The target is a DUF1244 domain-containing protein from the Erythrobacteraceae, possibly a single domain of the full protein. Its binding site is mostly helical, with nonpolar patches set among charged side chains. The binder is an 82-residue minibinder that meets the site mainly through its first and third helices. All structures and binding effects described here are predictions from modelled interfaces, not measurements.

Target sequence: MSDTQDPLDMLPDDVAADAFRRLVRHLQHRHDAQNIDLMGLSGFCRNCLADWIRDAGYDGSKDQARELIHGMPMDEWKATRQTEATPEQLDRMKASVAKNA

Starting design: QAHADAAATRRIRRKERRLMRQIKNNPSKGPQYKAEIKALLKEVKKVSKKGGGSGKSRRRNRRLARILVWLLRFLDDQFDDV

Predicted complex (target, then binder):
């Protein structure tokens, strides 16, 4: 019988939740970090986190989840923080997400 | 014998590359590309479901589906209709 224990499964839920909230607040503060650049670097971004909390059972709409993770309404984020994607950013995102699970 | 699935995968890949070039040239028109991406994703999933082909073919299909899924999600988030 193979041993498949993942060390992350041993992290207590309250510890994981506190760390997640810290991560989200950090990303809200770092509004200079564009979602497309996060995608290019790591294959995920704030919108992914919004989708993941809904996958985990958050009862809000897609827009409510995105607002929660961004720390402001998405209309405000797009008007004040988001920049138009460049060809280079799109290429990096495509190459990065090809590596996702 | 030649796999029709491999030829279909190559055709879909060419369409994806052309679409990516179009998006790079006019990123603000992202919503206009969403329907085409959805259609391509359907084509990839259909080929993947039927194919028992080589490991290379399955890996290429999964990679292509990942690109299309993530591209669609990005365009949906970047260019929401409000």
């Amino acid at each position: 019988m193979s041993d498949t224990q993942d060390p992350l499964d041993m992290l207590p839920d309250d510890v994981a939740a506190d760390a997640f909230r810290r991560l989200v607040r950090h990303l809200q503060h770092r509004h200079d970090a564009q979602n497309i650049d996060l995608m290019g670097l790591s294959g995920f971004c704030r919108n992914c986190l919004a989708d993941w909390i809904r996958d985990a059972g958050y009862d809000g709409s897609k827009d409510q989840a995105r607002e929660l993770i961004h720390g402001m309404p998405m209309d405000e984020w797009k008007a004040t923080r988001q920049t138009e994607a460049t060809p280079e950013q799109l290429d990096r995102m495509k190459a990065s997400v090809a590596k996702n699970a | 014998q030649a796999h029709a699935d491999a030829a279909a995968t190559r055709r879909i890949r060419r369409k994806e590359r052309r679409l990516m070039r179009q998006i790079k040239n006019n990123p603000s028109k992202g919503p206009q590309y969403k329907a085409e991406i959805k259609a391509l994703l359907k084509e990839v999933k259909k080929v993947s479901k039927k194919g028992g082909g080589s490991g290379k073919s399955r890996r290429r299909n999964r990679r292509l589906a990942r690109i299309l899924v993530w591209l669609l999600r990005f365009l949906d988030d970047q260019f929401d209709d409000v």

Each round mutates the reference, meaning the best design so far, and is compared with it.

## Round 1: Q78K

Binder Q78, in the third helix, lies against target Q82 and hydrogen bonds to it and to the backbone of T83. Q78K is predicted to bind worse and is dropped. The variant cannot be placed confidently, so its contacts are unknown. A positive charge may be unwelcome near the target's own K78.

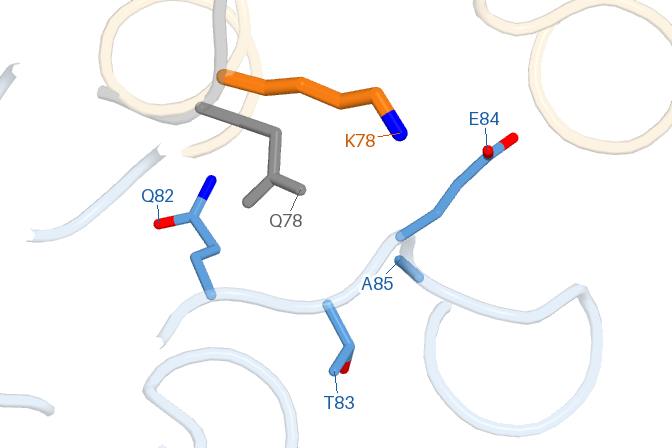
Q78K near target Q82, T83, E84 and A85, with the old side chain gray, the new one orange and target residues blue. Only one of the repeated predictions is pictured each time, with dashes for its possible hydrogen bonds; some don't hold up in repeat predictions, and the text doesn't count them.

## Round 2: R63N and F79M

Binder R63, in the third helix, rests on target A98, while F79, in the following loop, only grazes target K78. Together, R63N and F79M are computed to be strongly unfavorable, and neither is kept. No reliable binding arrangement emerges, and the loss cannot be assigned to either mutation.

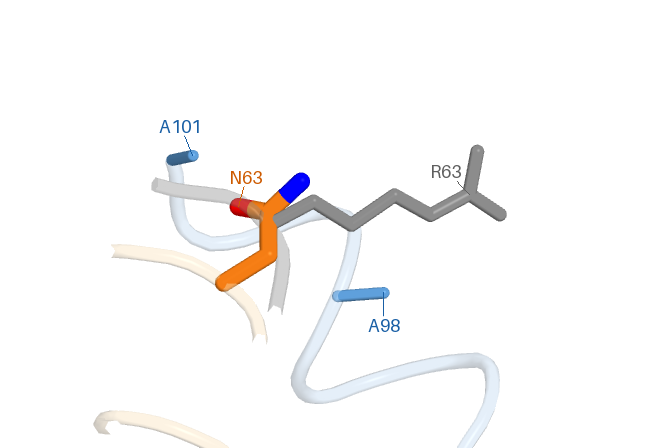
R63N beside target A98 and A101.

## Round 3: K24Y

In the binder's first helix, K24 lies across target P87, L90 and D91 and forms a salt bridge with D91. K24Y is predicted to impair binding severely and is discarded. The variant's position on the target is uncertain. Lysine offers both a flexible hydrocarbon stem and a positive tip, and a rigid, neutral ring probably cannot fill both roles.

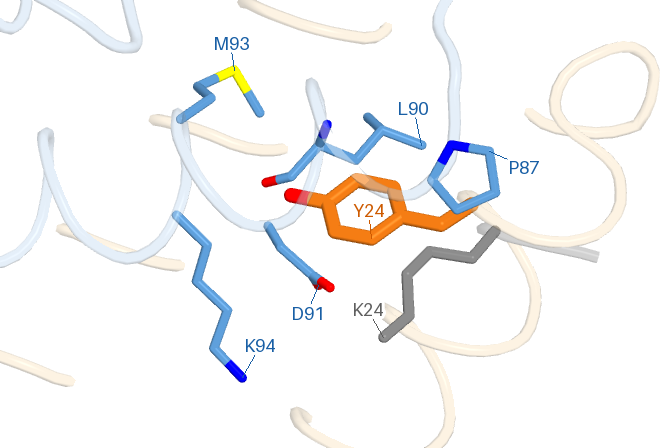
K24Y, laid onto the earlier design's pose, near target P87, L90, D91, M93 and K94.

## Round 4: R73K

Binder R73, in the third helix, forms a salt bridge with target D51. R73K is predicted to improve binding and becomes the reference. Lysine keeps the salt bridge and also contacts target C48, while binder R66 settles against target A98. The slimmer side chain may fit more closely, apparently outweighing two costs at binder D77, which loses a hydrogen bond to target N47 and approaches the like charge of D51.

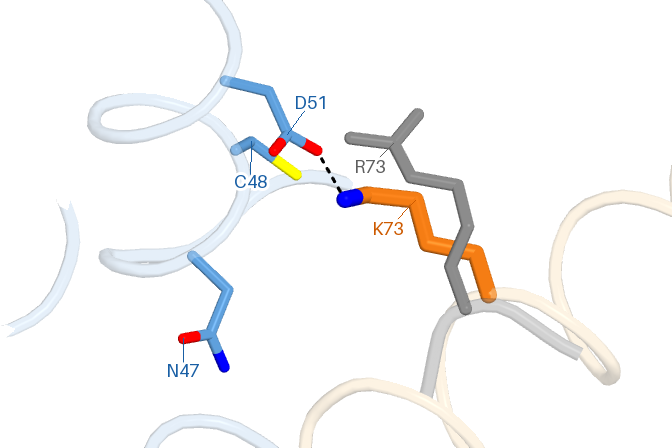
R73K with target N47, C48 and D51.

## Round 5: L71F

Binder L71, also in the third helix, makes only glancing contact with target M93. L71F is predicted to bind worse, so leucine stays. The new ring reaches target L90, M93 and K94, but binder R66, K73 and F74 lose contact with target A98, C48 and L90, respectively. The added bulk seems to gain its contacts at its neighbors' expense.

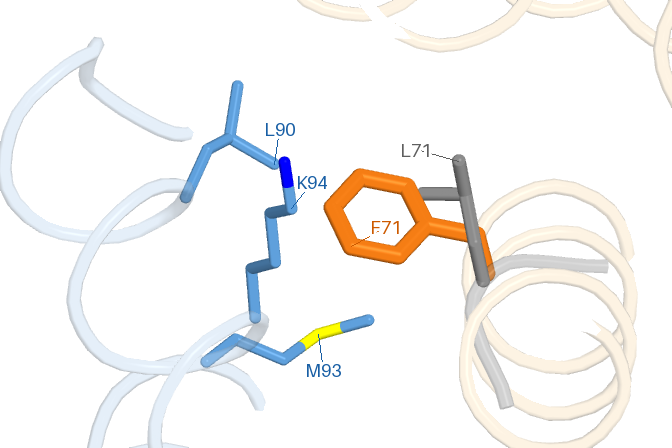
L71F with target L90, M93 and K94.

## Round 6: F74Y

Binder F74 sits on a nonpolar patch formed by target I36, L90 and M93. F74Y is computed to be favorable and is carried forward. Tyrosine touches the same three residues, and no new hydrogen bond appears, so the contacts do not explain the gain. Its hydroxyl might suit a partly exposed edge of the patch.

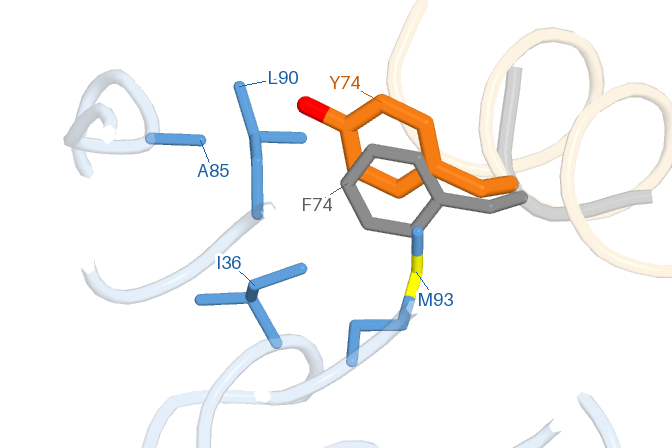
F74Y among target I36, A85, L90 and M93.

## Round 7: W70Q

Binder W70, in the third helix, spans target M39, C48, V97 and N100. W70Q is predicted to be highly damaging, and the reference stands. Glutamine retains only V97, and binder R66 loses its contact with target A98. A smaller, polar side chain probably leaves much of this surface uncovered.

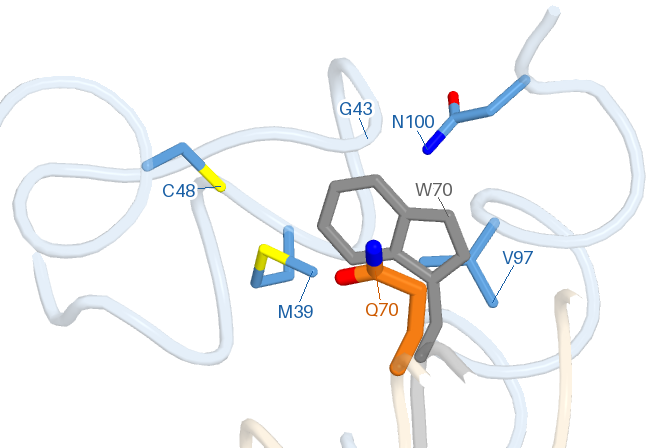
W70Q with target M39, G43, C48, V97 and N100.

## Round 8: R66S and Q78W

Binder R66 lies against target A98 and N100 and hydrogen bonds to their backbone. Binder Q78 hydrogen bonds to target Q82 and the T83 backbone. The combination of R66S and Q78W is predicted to be advantageous, and both join the reference.

S66 hydrogen bonds to the backbone of target V97 and touches A101. W78 covers target N35, I36 and Q82 and forms a backbone hydrogen bond with target K78. Binder Y74 gives up target I36, while binder E16 gains packing against target K94. Serine may suit a close approach to the backbone, and tryptophan may bury more surface, but their contributions cannot be separated.

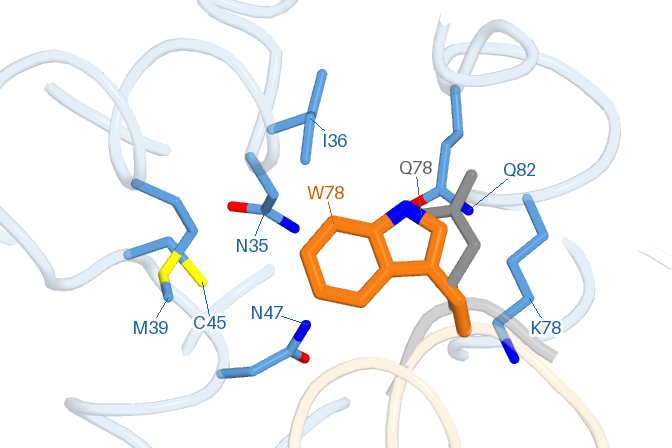
Q78W with target N35, I36, M39, C45, N47, K78 and Q82.

## Round 9: W70H

Binder W70 still contacts target M39, C48, V97 and N100. With W70H, the design is predicted to bind much worse, so tryptophan stays. Histidine keeps M39 and V97 and hydrogen bonds to the backbone of target G43, but loses C48 and N100. Although a few contacts form elsewhere, binder M20 and K24 lose packing around target L90. One new hydrogen bond seemingly cannot compensate for a smaller ring.

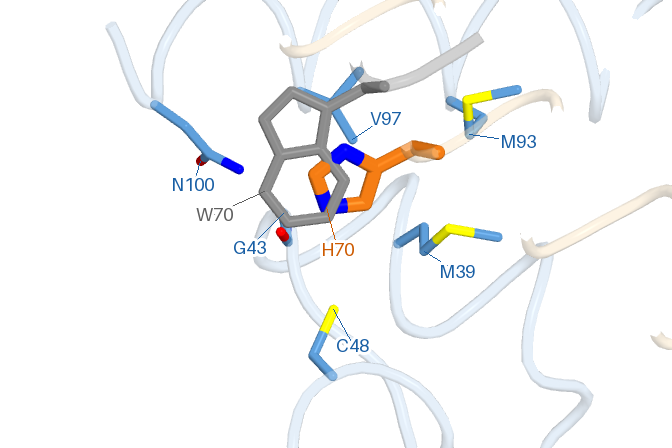
W70H with target M39, G43, C48, M93, V97 and N100.

## Round 10: D77V

Binder D77, in the third helix, touches target N47, forms a salt bridge with K62 and has backbone hydrogen bonds with target R66 and K78. It also sits near the negative D51. D77V is predicted to impair binding greatly and is rejected. Valine keeps only N47, and binder W78 loses its hydrogen bond to target K78. Despite new packing elsewhere, the result suggests that pairing with this basic cluster matters more than relieving repulsion from D51.

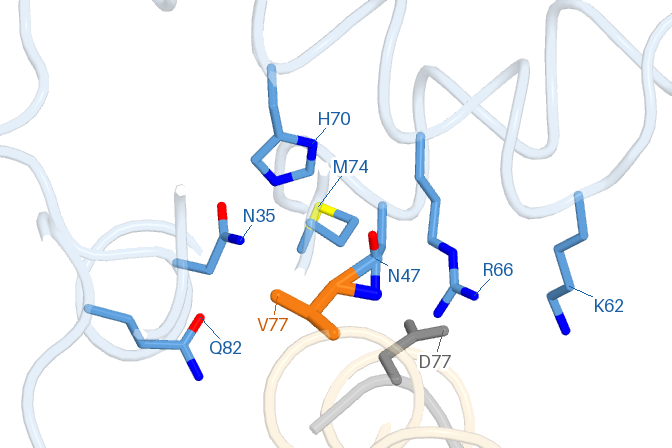
D77V with target N35, N47, K62, R66, H70, M74 and Q82.

## Round 11: M20H

Binder M20, in the first helix, rests on target L90 and K94. M20H is predicted to be tolerated, with essentially no change, and the reference keeps methionine. Histidine preserves both contacts and adds a hydrogen bond to target D91. That bond may merely repay the cost of taking a polar ring out of water.

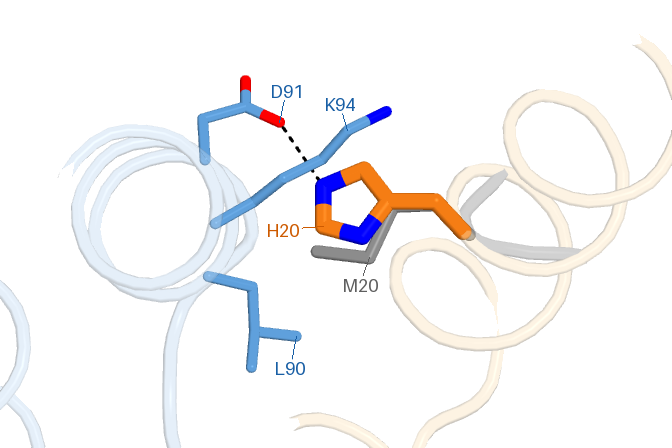
M20H with target L90, D91 and K94.

## Round 12: S57L

Binder S57, in the third helix, has no lasting contact with the target. S57L is computed to be neutral and is not adopted. Leucine makes no steady contact either, though binder W78 loses its packing against target Q82. Position 57 is probably too remote for a larger side chain to help.

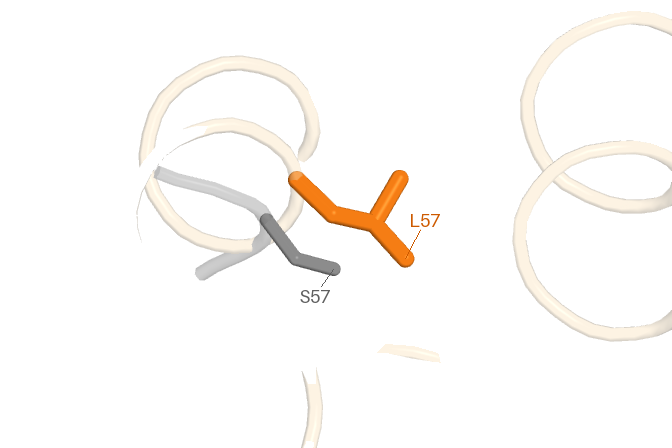
S57L, with no target residue close enough to be drawn.

## Round 13: A6E and D76E

Binder A6, in the first helix, has no steady target contact, and D76, in the third, only brushes target K62. A6E with D76E is predicted to bind far worse, and both are dropped. Neither glutamate gains a contact. Elsewhere, packing against target D91, K94 and A98 thins while contacts form with M93 and A101. These shifts offer no clear explanation, and this round alone cannot separate the mutations.

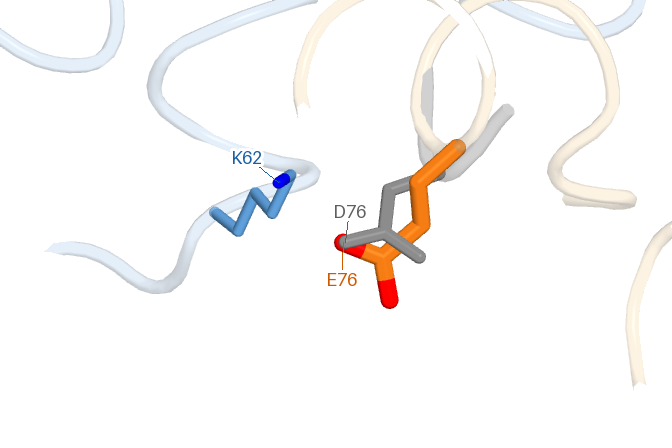
D76E beside target K62.

## Round 14: W70F

W70F places phenylalanine where the binder's tryptophan touches target M39, C48, V97 and N100. The mutation is computed to be very unfavorable and is not kept. Phenylalanine retains M39, C48 and V97 and adds G43 and F44, but misses N100. Other contacts rearrange, with binder M20, K24 and S66 losing packing against target L90, D91 and A101, respectively. The size and shape of tryptophan's double ring appear to matter more than aromatic character alone.

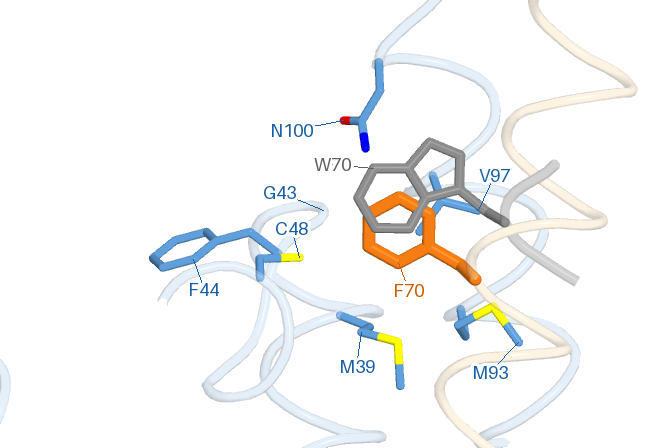
W70F with target M39, G43, F44, C48, M93, V97 and N100.

## Round 15: D76E

Here D76E is made alone, lengthening the binder side chain that brushes target K62. It is predicted to be severely damaging, and aspartate stays. E76 has no steady target contact, and binder Y74 regains target I36, which does not account for the loss. D76E is thus sufficient for a penalty like that of round 13, while the effect of A6E alone remains unknown.

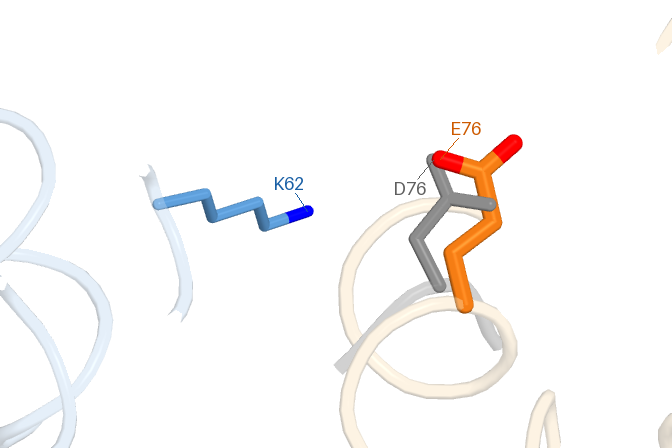
D76E on its own, near target K62.

## Round 16: W70F and D80P

Binder W70 covers target M39, C48, V97 and N100. Binder D80, in the terminal loop, forms a salt bridge with target K78 but lies near the negative D75. W70F with D80P is predicted to bind worse, leaving the reference unchanged. F70 makes the same contacts as in round 14, P80 makes no lasting ones, and binder D77 gains hydrogen bonds to target N35 and N47. The loss is milder than with W70F alone, so proline may help in this background, perhaps by stiffening the loop or removing repulsion.

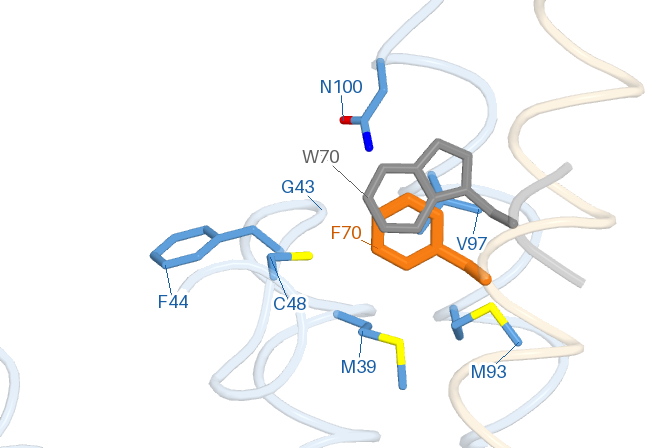
W70F, from the double mutant, with target M39, G43, F44, C48, M93, V97 and N100.

## Round 17: W70T

W70T puts a short, branched side chain in place of the binder ring that spans target M39, C48, V97 and N100. It is predicted to impair binding heavily and is discarded. Threonine reaches only V97, the binder shifts on the target, and binder S66 loses its contacts with target V97 and A101. Tryptophan probably helps position the whole helix.

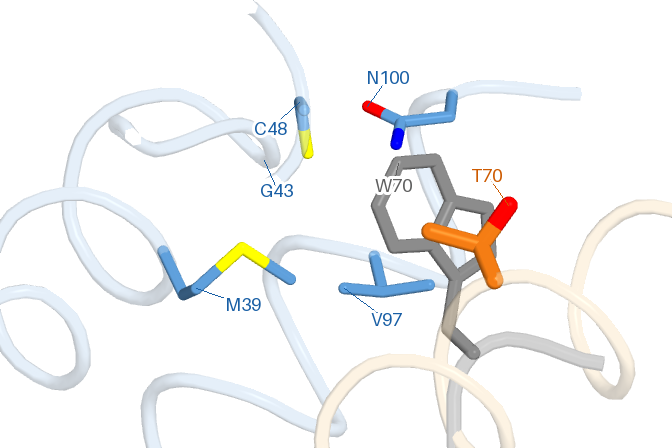
W70T with target M39, G43, C48, V97 and N100.

## The resulting design

The best design is the reference from round 8, carrying R66S, R73K, F74Y and Q78W. It has a confidently modelled interface and is predicted to bind far better than the starting design.

Final design: QAHADAAATRRIRRKERRLMRQIKNNPSKGPQYKAEIKALLKEVKKVSKKGGGSGKSRRRNRRLASILVWLLKYLDDWFDDV

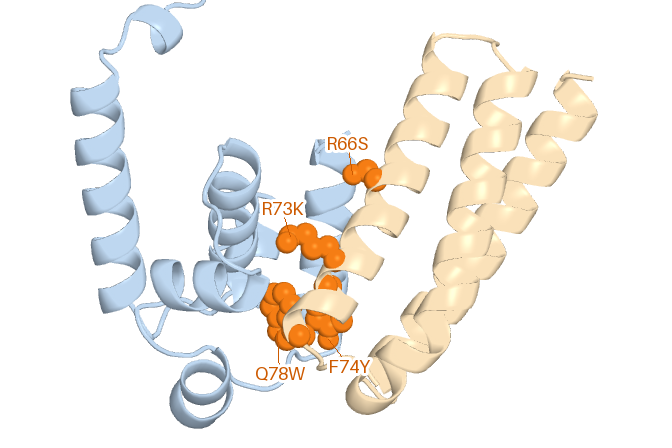
The final complex, with the target pale blue, the binder pale orange and the side chains that differ from the start as orange spheres.

## What the target wants from a binder

The predictions favor an interface built on the binder's third helix, with tryptophan at position 70 covering target M39, C48, V97 and N100. Glutamine, histidine, phenylalanine and threonine all fall well short there. Tyrosine is preferred to phenylalanine at 74, against target L90 and M93. Serine at 66, by the target's V97 backbone, and tryptophan at 78, over its N35, I36 and Q82, are favored as a pair.

Around this core, the predictions favor complementary charges: lysine at binder position 73 for target D51, lysine at 24 for D91, and aspartate at 77 for K62. Binder E16 and D80 also pair with target K94 and K78, though neither is mutated alone. Position 20 accepts methionine or histidine, and remote position 57 accepts serine or leucine.

The changes to avoid, on these predictions, are a smaller side chain at binder position 70, phenylalanine at 71, lysine at 78, loss of the charge at 24 or 77, and the pairing of R63N with F79M. Aspartate is also best left at 76, where even glutamate is computed to be costly although the position hardly meets the target.